# Reading a nanobody interface on an ArsR family regulator

The starting design was a 122-residue nanobody, and its target was an ArsR family transcriptional regulator from Papillibacter cinnamivorans. All structures and binding outcomes here were computed predictions, with nothing measured in an assay. Residues are numbered sequentially along each chain, without an antibody numbering scheme.

Target: MLEDKHVYEDKAELLKAIGHPVRLCIVQRIMEKGSSNVSGIETCIPSSQSSISQHLTRLKAAGIVRGVRVGNEIHYEICNDEIVPIIKAIFESKGAVFIEGGHDDD

Starting nanobody: QVQLQESGGGLVQAGGSLRLSCAASGNTLFIISEGWYRQAPGKEREFVASINFFRKINYADSVKGRFTISRDNAKNTVYLQMNSLKPEDTAVYYCAVKKLLLRSGGGVPEYWGQGTQVTVSS

This is the structural model for those sequences.
Amino acid sequence: MLEDKHVYEDKAELLKAIGHPVRLCIVQRIMEKGSSNVSGIETCIPSSQSSISQHLTRLKAAGIVRGVRVGNEIHYEICNDEIVPIIKAIFESKGAVFIEGGHDDD
Amino acid sequence: QVQLQESGGGLVQAGGSLRLSCAASGNTLFIISEGWYRQAPGKEREFVASINFFRKINYADSVKGRFTISRDNAKNTVYLQMNSLKPEDTAVYYCAVKKLLLRSGGGVPEYWGQGTQVTVSS
């Protein structure tokens, strides 16, 4: 059915968007903070701000994040309902990598 | 929208143990962190322990090695196992969760339980 094919294509695009180590980390950091500009995103993998910006553009195109202008900056927030439980499931499964306490937001 | 119910408090002798529970109900899917705080009479509320969806666990220095936080995802319940209790652990213990808000300017507001009293006698 055409509706069934469209659903699989949409889900596949969502998974492709997070199927990159840096993008997965970016989504995690935005979830933890609620929102962040580019300079406030600290990734587990060394990445330039221009690389992070390119990954944010990819996440935005996939409908996972959206940019909100705050003064002279763009702040990114999660805007996709489905991605939150998916990310939680990925990190709650056995074999998930724990991030050491160097990013203590408390 | 999310409701938290603490249980397991009470009176215990120094050196004893208690296990606190915090059951979450309502819309829990977007909870990204759970934690315990405590407030002794005349003092400010202080952090005790937290756990997030990455299984990252943090403890206050004063409870490290004595307290253990854990979570049962099937029951939407977080626990605080408190061992080797001291009189200075006497406080009202509060459960709190951080819940991610979508499309609302971004945010991770905290929701709090009503607290459970823990009293450690010498």
């Amino acid at each position: 059915m055409l509706e069934d094919k469209h659903v699989y294509e949409d889900k596949a695009e969502l998974l492709k968007a997070i199927g990159h180590p840096v993008r997965l980390c970016i989504v995690q950091r935005i979830m933890e903070k609620g929102s962040s500009n580019v300079s406030g995103i600290e990734t587990c993998i060394p990445s330039s701000q221009s690389s992070i910006s390119q990954h944010l553009t990819r996440l935005k195109a996939a409908g996972i994040v959206r940019g909100v202008r705050v003064g002279n900056e763009i702040h990114y927030e999660i805007c996709n309902d489905e991605i939150v439980p998916i990310i939680k499931a990925i990190f709650e499964s056995k074999g998930a990598v724990f991030i050491e306490g160097g990013h203590d937001d408390d | 929208q999310v409701q938290l119910q603490e249980s397991g408090g009470g009176l215990v002798q120094a050196g004893g143990s208690l296990r606190l529970s915090c059951a979450a109900s309502g819309n829990t899917l977007f909870i990204i962190s759970e934690g315990w705080y405590r407030q002794a009479p005349g003092k400010e509320r202080e952090f005790v322990a937290s756990i997030n969806f990455f299984r990252k666990i943090n403890y206050a220095d004063s409870v490290k090695g004595r307290f253990t936080i854990s979570r049962d995802n099937a029951k939407n319940t977080v626990y605080l196992q408190m061992n080797s209790l001291k009189p200075e652990d006497t406080a009202v213990y509060y459960c709190a969760v951080k819940k991610l808000l979508l499309r609302s300017g971004g945010g991770v507001p905290e929701y709090w339980g009503q607290g459970t009293q823990v009293t450690v006698s010498s």

The nanobody sat across a helical surface and an adjoining strand. In CDR1, Leu29 and Ile31 made backbone hydrogen bonds to target Lys88, while Phe30 lay against target Asp81 and Val84. In CDR2, Phe53 and Phe54 covered a patch including target Gln28, Met31, Ile87 and Phe91. CDR3 set Leu100 and Leu102 against target Ile78, with Arg103 forming a salt bridge to target Asp81.

## 1. Positions 58 and 100

With leucine in place of Asn58 and phenylalanine in place of Leu100, predicted recognition of the target deteriorated sharply. No reliable pose emerged. Asn58 in CDR2 had only grazed the target's tail, whereas Leu100 in CDR3 had packed against target Met31 and Ile78. An aromatic ring may have crowded that spot, though the substitutions were not separated.

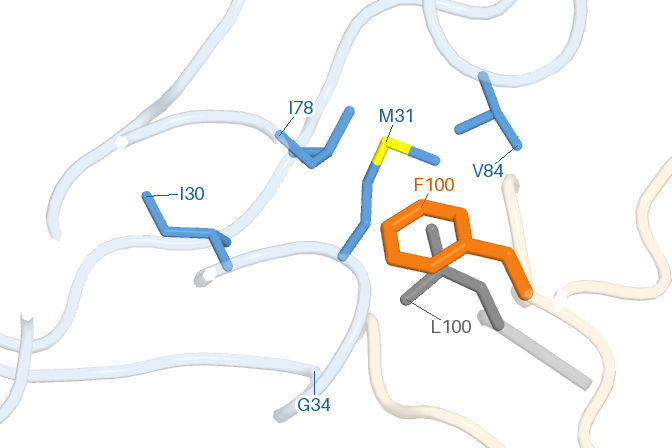
Phenylalanine (orange) in place of Leu100 (gray), with target residues (blue) including Met31 and Ile78. The close-ups each come from a single predicted structure, whose polar contacts are dashed; only those that persist from model to model count as bonds in the text.

## 2. Position 108

Introducing tyrosine in place of Val108 in CDR3 decreased predicted affinity. Valine had skimmed target residues 31 to 34, and tyrosine rested on target Lys33 and Gly34. Meanwhile, binder Phe53 lost target Met31 and Phe91, and binder Phe54 gained target Met31 and Ile87. That rearrangement may have outweighed the new packing.

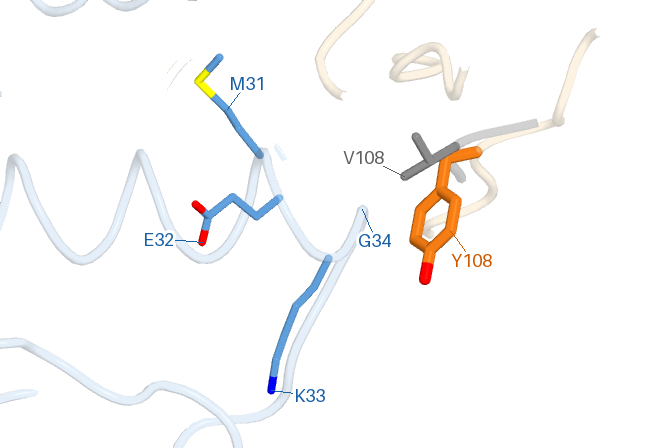
Tyrosine in place of Val108, beside target Met31, Glu32, Lys33 and Gly34.

## 3. Position 102

This variant had threonine in place of Leu102; modelled affinity fell far below the running best. The CDR3 leucine had lain along target residues 78 to 81, and without it the complex could not be placed confidently. Threonine, shorter and more polar, probably could not cover that surface.

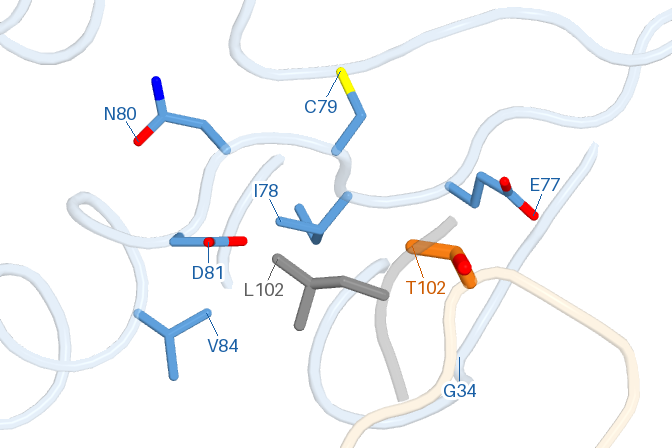
Threonine in place of Leu102, overlaid on the earlier pose near target Ile78, Cys79, Asn80 and Asp81.

## 4. Positions 29 and 30

The binder bearing aspartate in place of Leu29 and asparagine in place of Phe30 was predicted to outperform the running best, and both substitutions were kept. Position 29 lost its hold on target Pro85 and Lys88, while position 30 kept target Val84 but left Asp81. Polar residues may suit this edge of CDR1, although the lost contacts did not explain the gain.

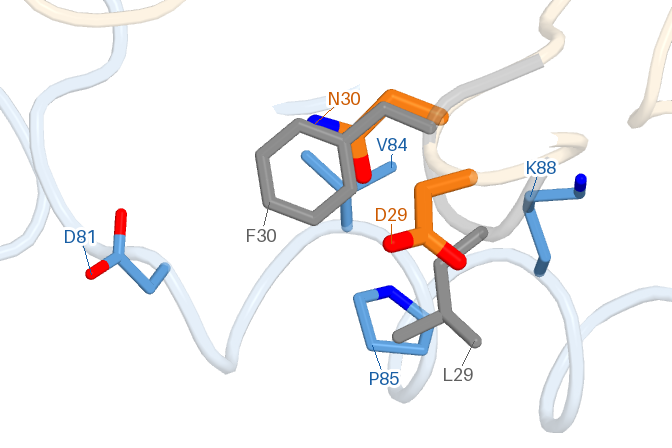
Aspartate in place of Leu29 and asparagine in place of Phe30, near target Asp81, Val84, Pro85 and Lys88.

## 5. Position 108

When tyrosine was put in place of Val108 on the new running best, predicted recognition deteriorated greatly. Valine had brushed target Glu32, Lys33 and Gly34; tyrosine left the pose uncertain. The larger penalty this time suggested that the ring's effect depended on the rest of the binder.

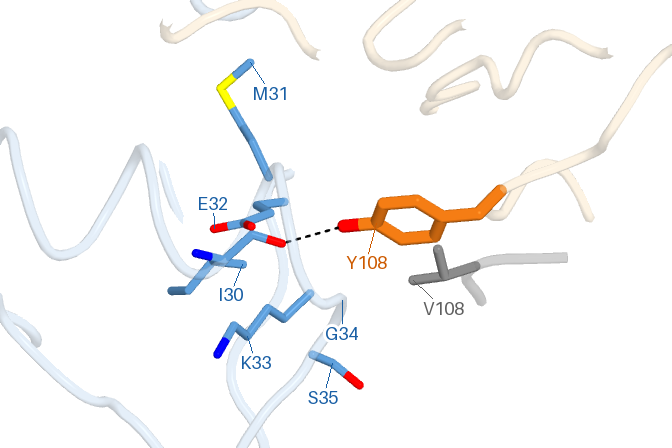
Tyrosine in place of Val108, with target residues Ile30 through Ser35.

## 6. Position 108

Introducing arginine in place of Val108 left computed affinity essentially unchanged, and valine stayed. Arginine hydrogen-bonded to the backbone of target Glu32 and Lys33 and lay against target Lys33 and Gly34. The cost of ordering and desolvating a long, charged side chain may have cancelled those gains.

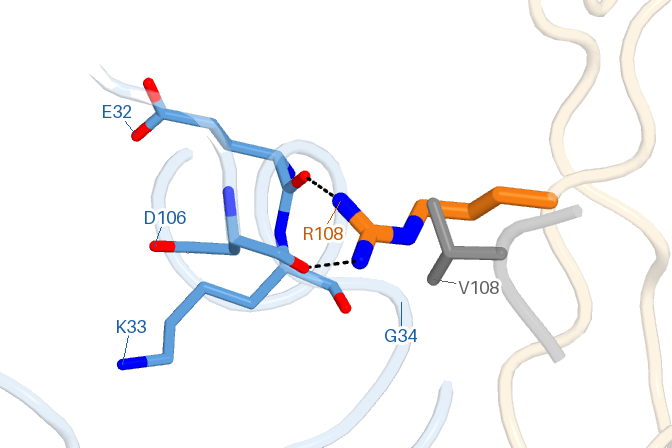
Arginine in place of Val108, near target Glu32, Lys33 and Gly34.

## 7. Positions 31 and 104

This variant carried phenylalanine in place of Ile31 and glycine in place of Ser104; predicted affinity dropped steeply. No dependable pose remained. Ile31 in CDR1 had bonded to target Lys88 through its backbone, and Ser104 in CDR3 had lightly touched target Arg66 and Glu77. Either substitution could have altered a loop's shape.

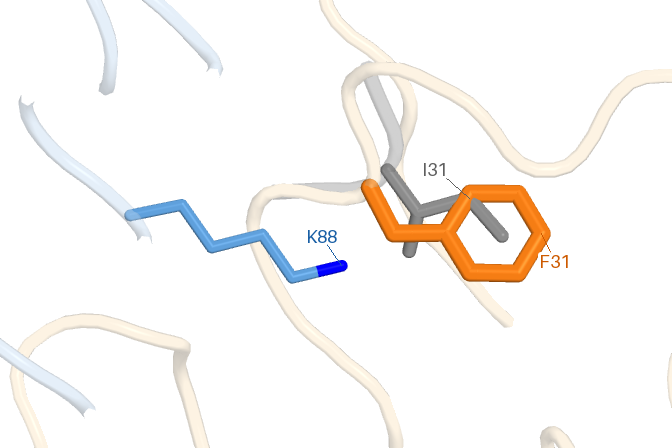
Phenylalanine in place of Ile31, beside target Lys88.

## 8. Positions 31, 55 and 100

The binder bearing glutamine in place of Ile31, glutamine in place of Arg55 and arginine in place of Leu100 was predicted to underperform the running best by a wide margin. Its placement was unresolved. Arg55 in CDR2 had been marginal, but Ile31 had bonded to target Lys88. Putting a charge against nonpolar target Met31 and Ile78 at position 100 was a plausible, unisolated cause.

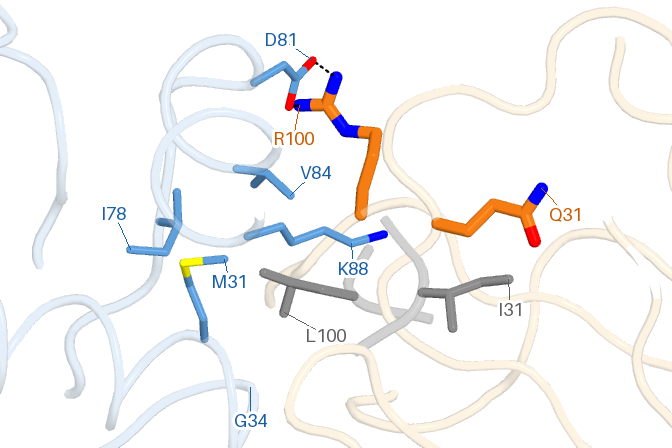
Arginine in place of Leu100 and glutamine in place of Ile31, near target Met31, Ile78 and Lys88.

## 9. Position 102

With glutamate in place of Leu102, modelled recognition deteriorated severely, and no convincing pose was found. Leucine had contacted target Ile78 and Asp81, so a carboxylate would face one greasy neighbour and one of like charge. Together with threonine's result, this suggested a need for nonpolar bulk.

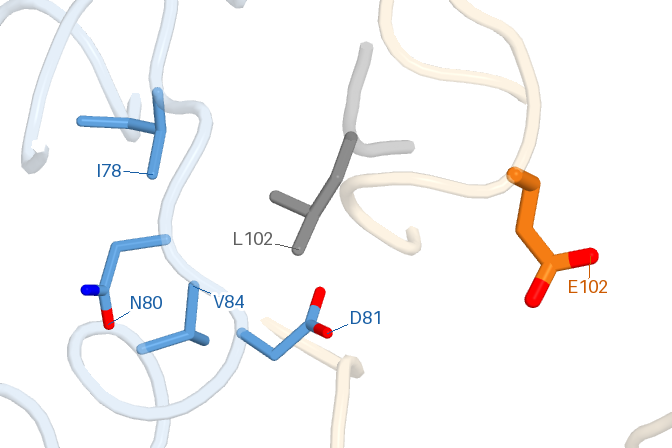
Glutamate in place of Leu102, overlaid on the earlier pose near target Ile78, Asn80 and Asp81.

## 10. Position 53

Introducing isoleucine in place of Phe53 in CDR2 increased predicted affinity, giving a new running best. Isoleucine retained target Met31, Ile87 and Lys88, trading target Gln28 and Glu32 for Val84. The pose shifted: binder Ile32 reached target Val84, binder Phe54 reached target Met31, and binder Arg55 reached target Phe91, although some other contacts lapsed. The smaller, branched side chain apparently let the binder settle better onto the hydrophobic patch.

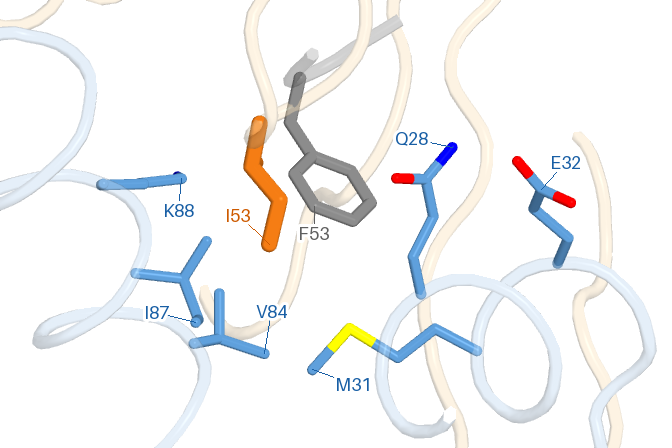
Isoleucine in place of Phe53, among target Met31, Val84, Ile87 and Lys88.

## 11. Position 103

This variant placed serine in place of Arg103; predicted affinity roughly matched the running best, which was retained. By now the CDR3 arginine only grazed target Arg66 and Glu77, and serine made a backbone hydrogen bond to target Arg66. The long side chain seemed dispensable in this pose.

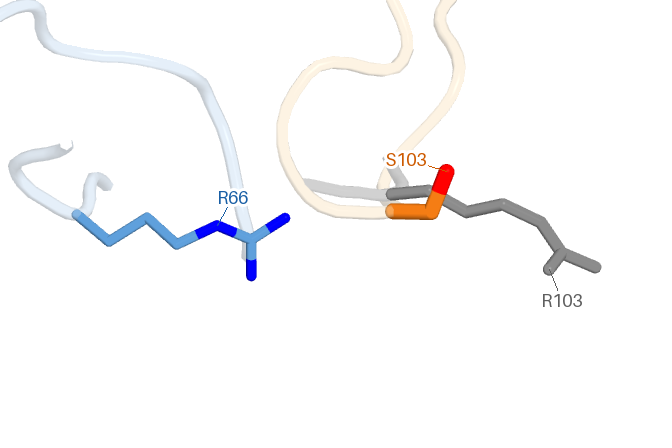
Serine in place of Arg103, beside target Arg66.

## 12. Positions 55, 102 and 107

The binder bearing serine in place of Arg55, threonine in place of Leu102 and proline in place of Gly107 fell far behind the running best in predicted binding. It had no trustworthy pose. Arg55 had rested on target Phe91, and Gly107 in CDR3 had skimmed target Gly34. Leu102, which had covered target Ile78 and Asp81, was the likeliest loss, given threonine's earlier effect alone.

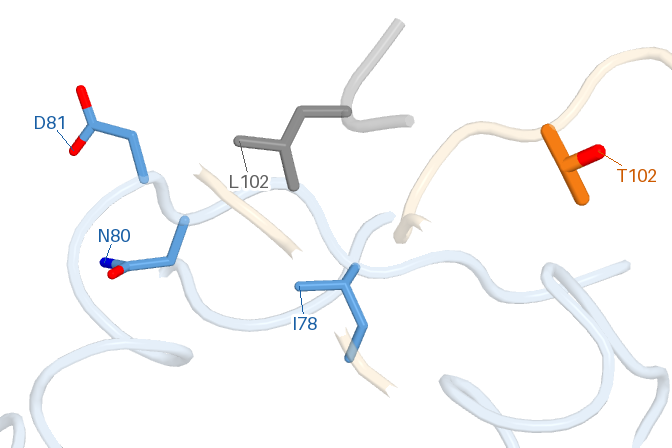
Threonine in place of Leu102, overlaid on the earlier pose beside target Ile78, Asn80 and Asp81.

## 13. Positions 30 and 59

With tyrosine in place of Asn30 and serine in place of Tyr59, predicted recognition deteriorated. Asn30 had hardly touched target Val84; tyrosine packed against it and target Asp81, also bonding to the latter's backbone. Position 59 in CDR2 lost a faint contact with target His103. Framework Arg71 came close to target Lys88, and repulsion may have offset the added packing.

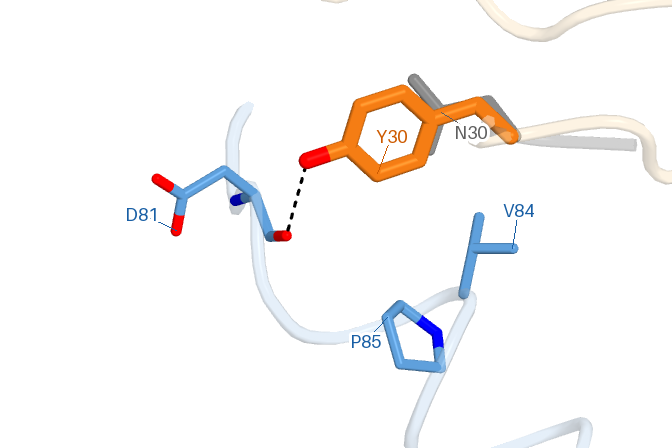
Tyrosine in place of Asn30, near target Asp81, Val84 and Pro85.

## 14. Positions 53, 56 and 105

Introducing serine in place of Ile53, glutamine in place of Lys56 and histidine in place of Gly105 decreased computed affinity. Serine exchanged isoleucine's hydrophobic packing for a hydrogen bond to target Glu92. Glutamine in CDR2 removed a like-charge approach to target Arg29, while histidine in CDR3 lost the backbone bond to target Glu77. Either loss could have outweighed the charge relief.

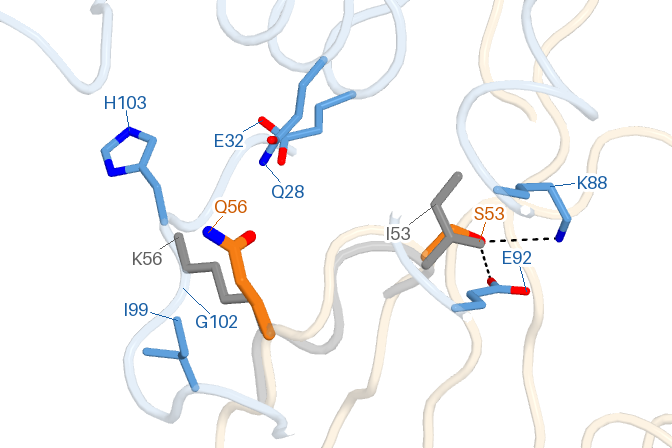
Serine in place of Ile53 and glutamine in place of Lys56, with the old binder overlaid on the new pose near target Gln28, Glu32, Lys88 and Glu92.

## 15. Position 100

This variant had asparagine in place of Leu100; predicted affinity sank well below the running best, with no credible pose. Asparagine is near leucine in size, but its amide is poorly suited to target Met31 and Ile78. This single substitution supported a need for hydrophobic packing here.

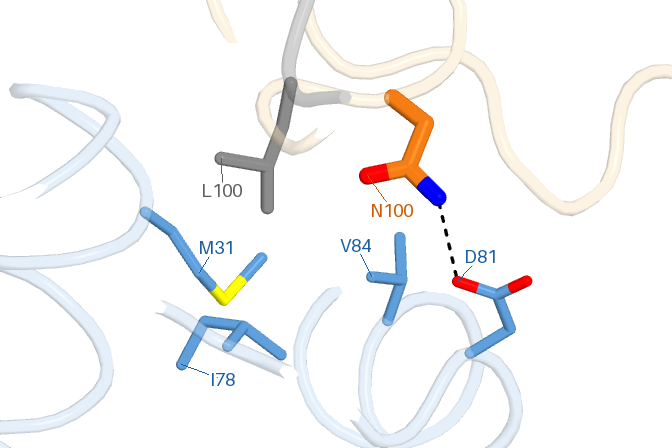
Asparagine in place of Leu100, near target Met31, Ile78, Asp81 and Val84.

## 16. Positions 57, 59 and 108

The binder bearing asparagine in place of Ile57, serine in place of Tyr59 and histidine in place of Val108 was predicted to underperform the running best markedly. Both CDR2 positions lost light contacts with the target's tail. Histidine bonded to the backbone of target Met31 and Gly34, but the pose moved and binder Leu100 left target Met31, perhaps the more important change.

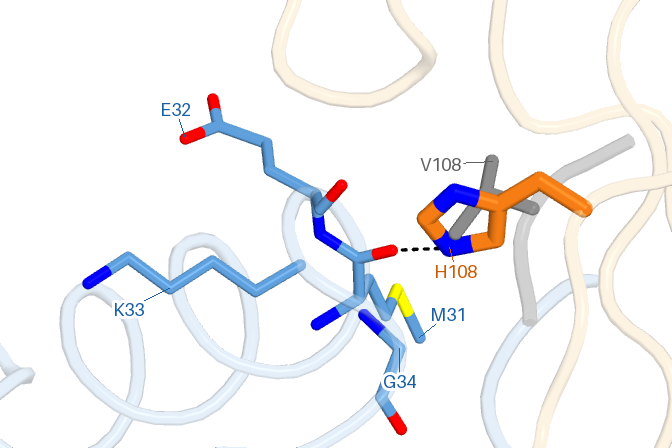
Histidine in place of Val108, beside target Met31, Glu32, Lys33 and Gly34.

## 17. Position 104

With glycine in place of Ser104, modelled recognition deteriorated. Both residues merely brushed target Arg66 and Glu77, and binder Gly106 even gained a backbone bond to target Glu77. The contacts did not account for the decline; a more flexible CDR3 was one possibility.

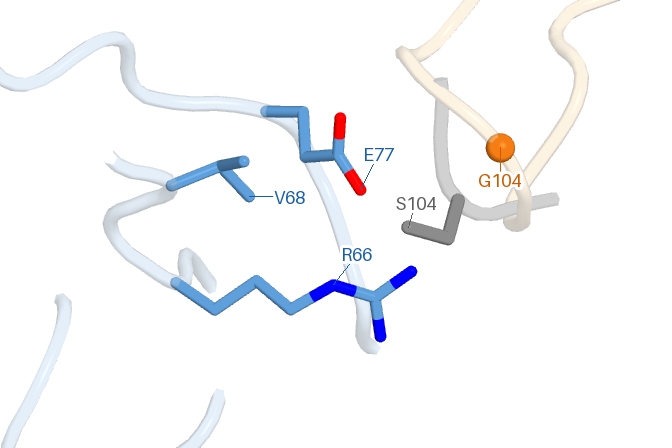
Glycine in place of Ser104, near target Arg66, Val68 and Glu77.

## 18. Positions 55, 107 and 108

Introducing glycine in place of Arg55, proline in place of Gly107 and tyrosine in place of Val108 increased predicted affinity, and all were carried forward. Position 55 released target Phe91, proline grazed target Lys33 and Gly34, and tyrosine packed on target Met31 and Gly34.

In the shifted pose, binder Asn30 bonded to target Asp81 and binder Phe54 reached target Leu24, while binder Leu102 left target Arg66 and Ile78. Tyrosine alone had been unfavorable in earlier backgrounds, so proline's rigidity or the other intervening changes may have helped accommodate it. No single substitution could be credited.

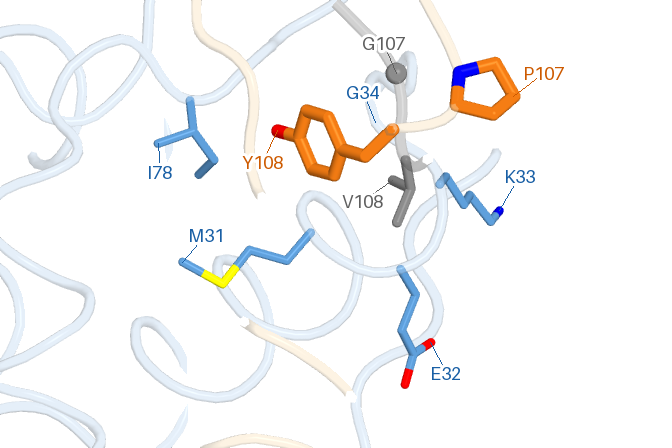
Tyrosine in place of Val108 and proline in place of Gly107, near target Met31, Lys33 and Gly34.

## 19. Position 32

This variant carried leucine in place of Ile32 in CDR1; predicted affinity decreased relative to the running best. Both isomers packed on target Met31 and Val84, yet the pose shifted. Binder Ile31 lost its bond to target Lys88, binder Phe54 left target Leu24, and binder Leu100 left target Met31. Isoleucine's branching apparently helped position the surrounding interface.

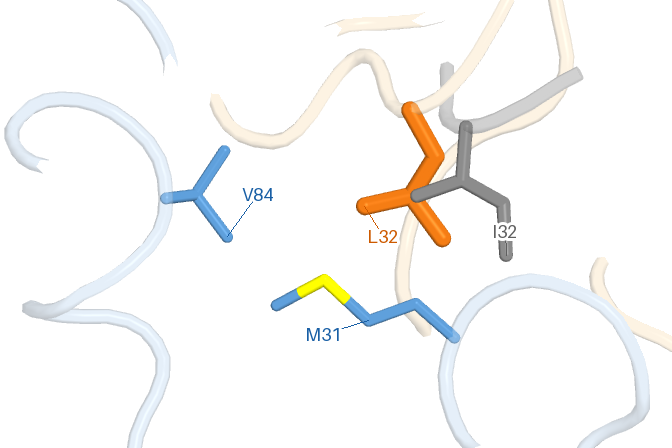
Leucine in place of Ile32, beside target Met31 and Val84.

## What this target wants from a binder

The best design overall was variant 18, combining Asp29, Asn30, Ile53, Gly55, Pro107 and Tyr108. Its interface was modelled confidently, and its predicted binding was far better than the starting design's.

Final nanobody: QVQLQESGGGLVQAGGSLRLSCAASGNTDNIISEGWYRQAPGKEREFVASINIFGKINYADSVKGRFTISRDNAKNTVYLQMNSLKPEDTAVYYCAVKKLLLRSGGPYPEYWGQGTQVTVSS

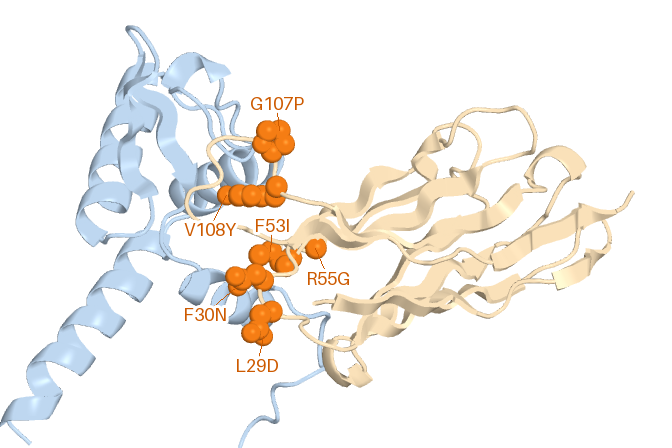
The final complex, with the target pale blue, the binder pale orange and side chains differing from the start as orange spheres.

The predictions favored a hydrophobic core around target Met31, Val84 and Ile87. Binder positions 32 and 53 did best with isoleucine, and Phe54, never varied, extended the packing to target Leu24 and Phe91. Leucine was preferred at binder position 100, against target Met31 and Ile78, and at 102, along target residues 79 to 81. Around that core, hydrogen bonds ran from binder Asn30 to target Asp81, and from the backbones of binder Ile31 and Gly105 to target Lys88 and Glu77, respectively.

Binder position 103 tolerated serine, whereas tyrosine at 108 was favored only in combination. The predictions argued against polar or charged residues at 100 and 102, glycine at 104, and peripheral contacts gained at the expense of the packing around target Met31.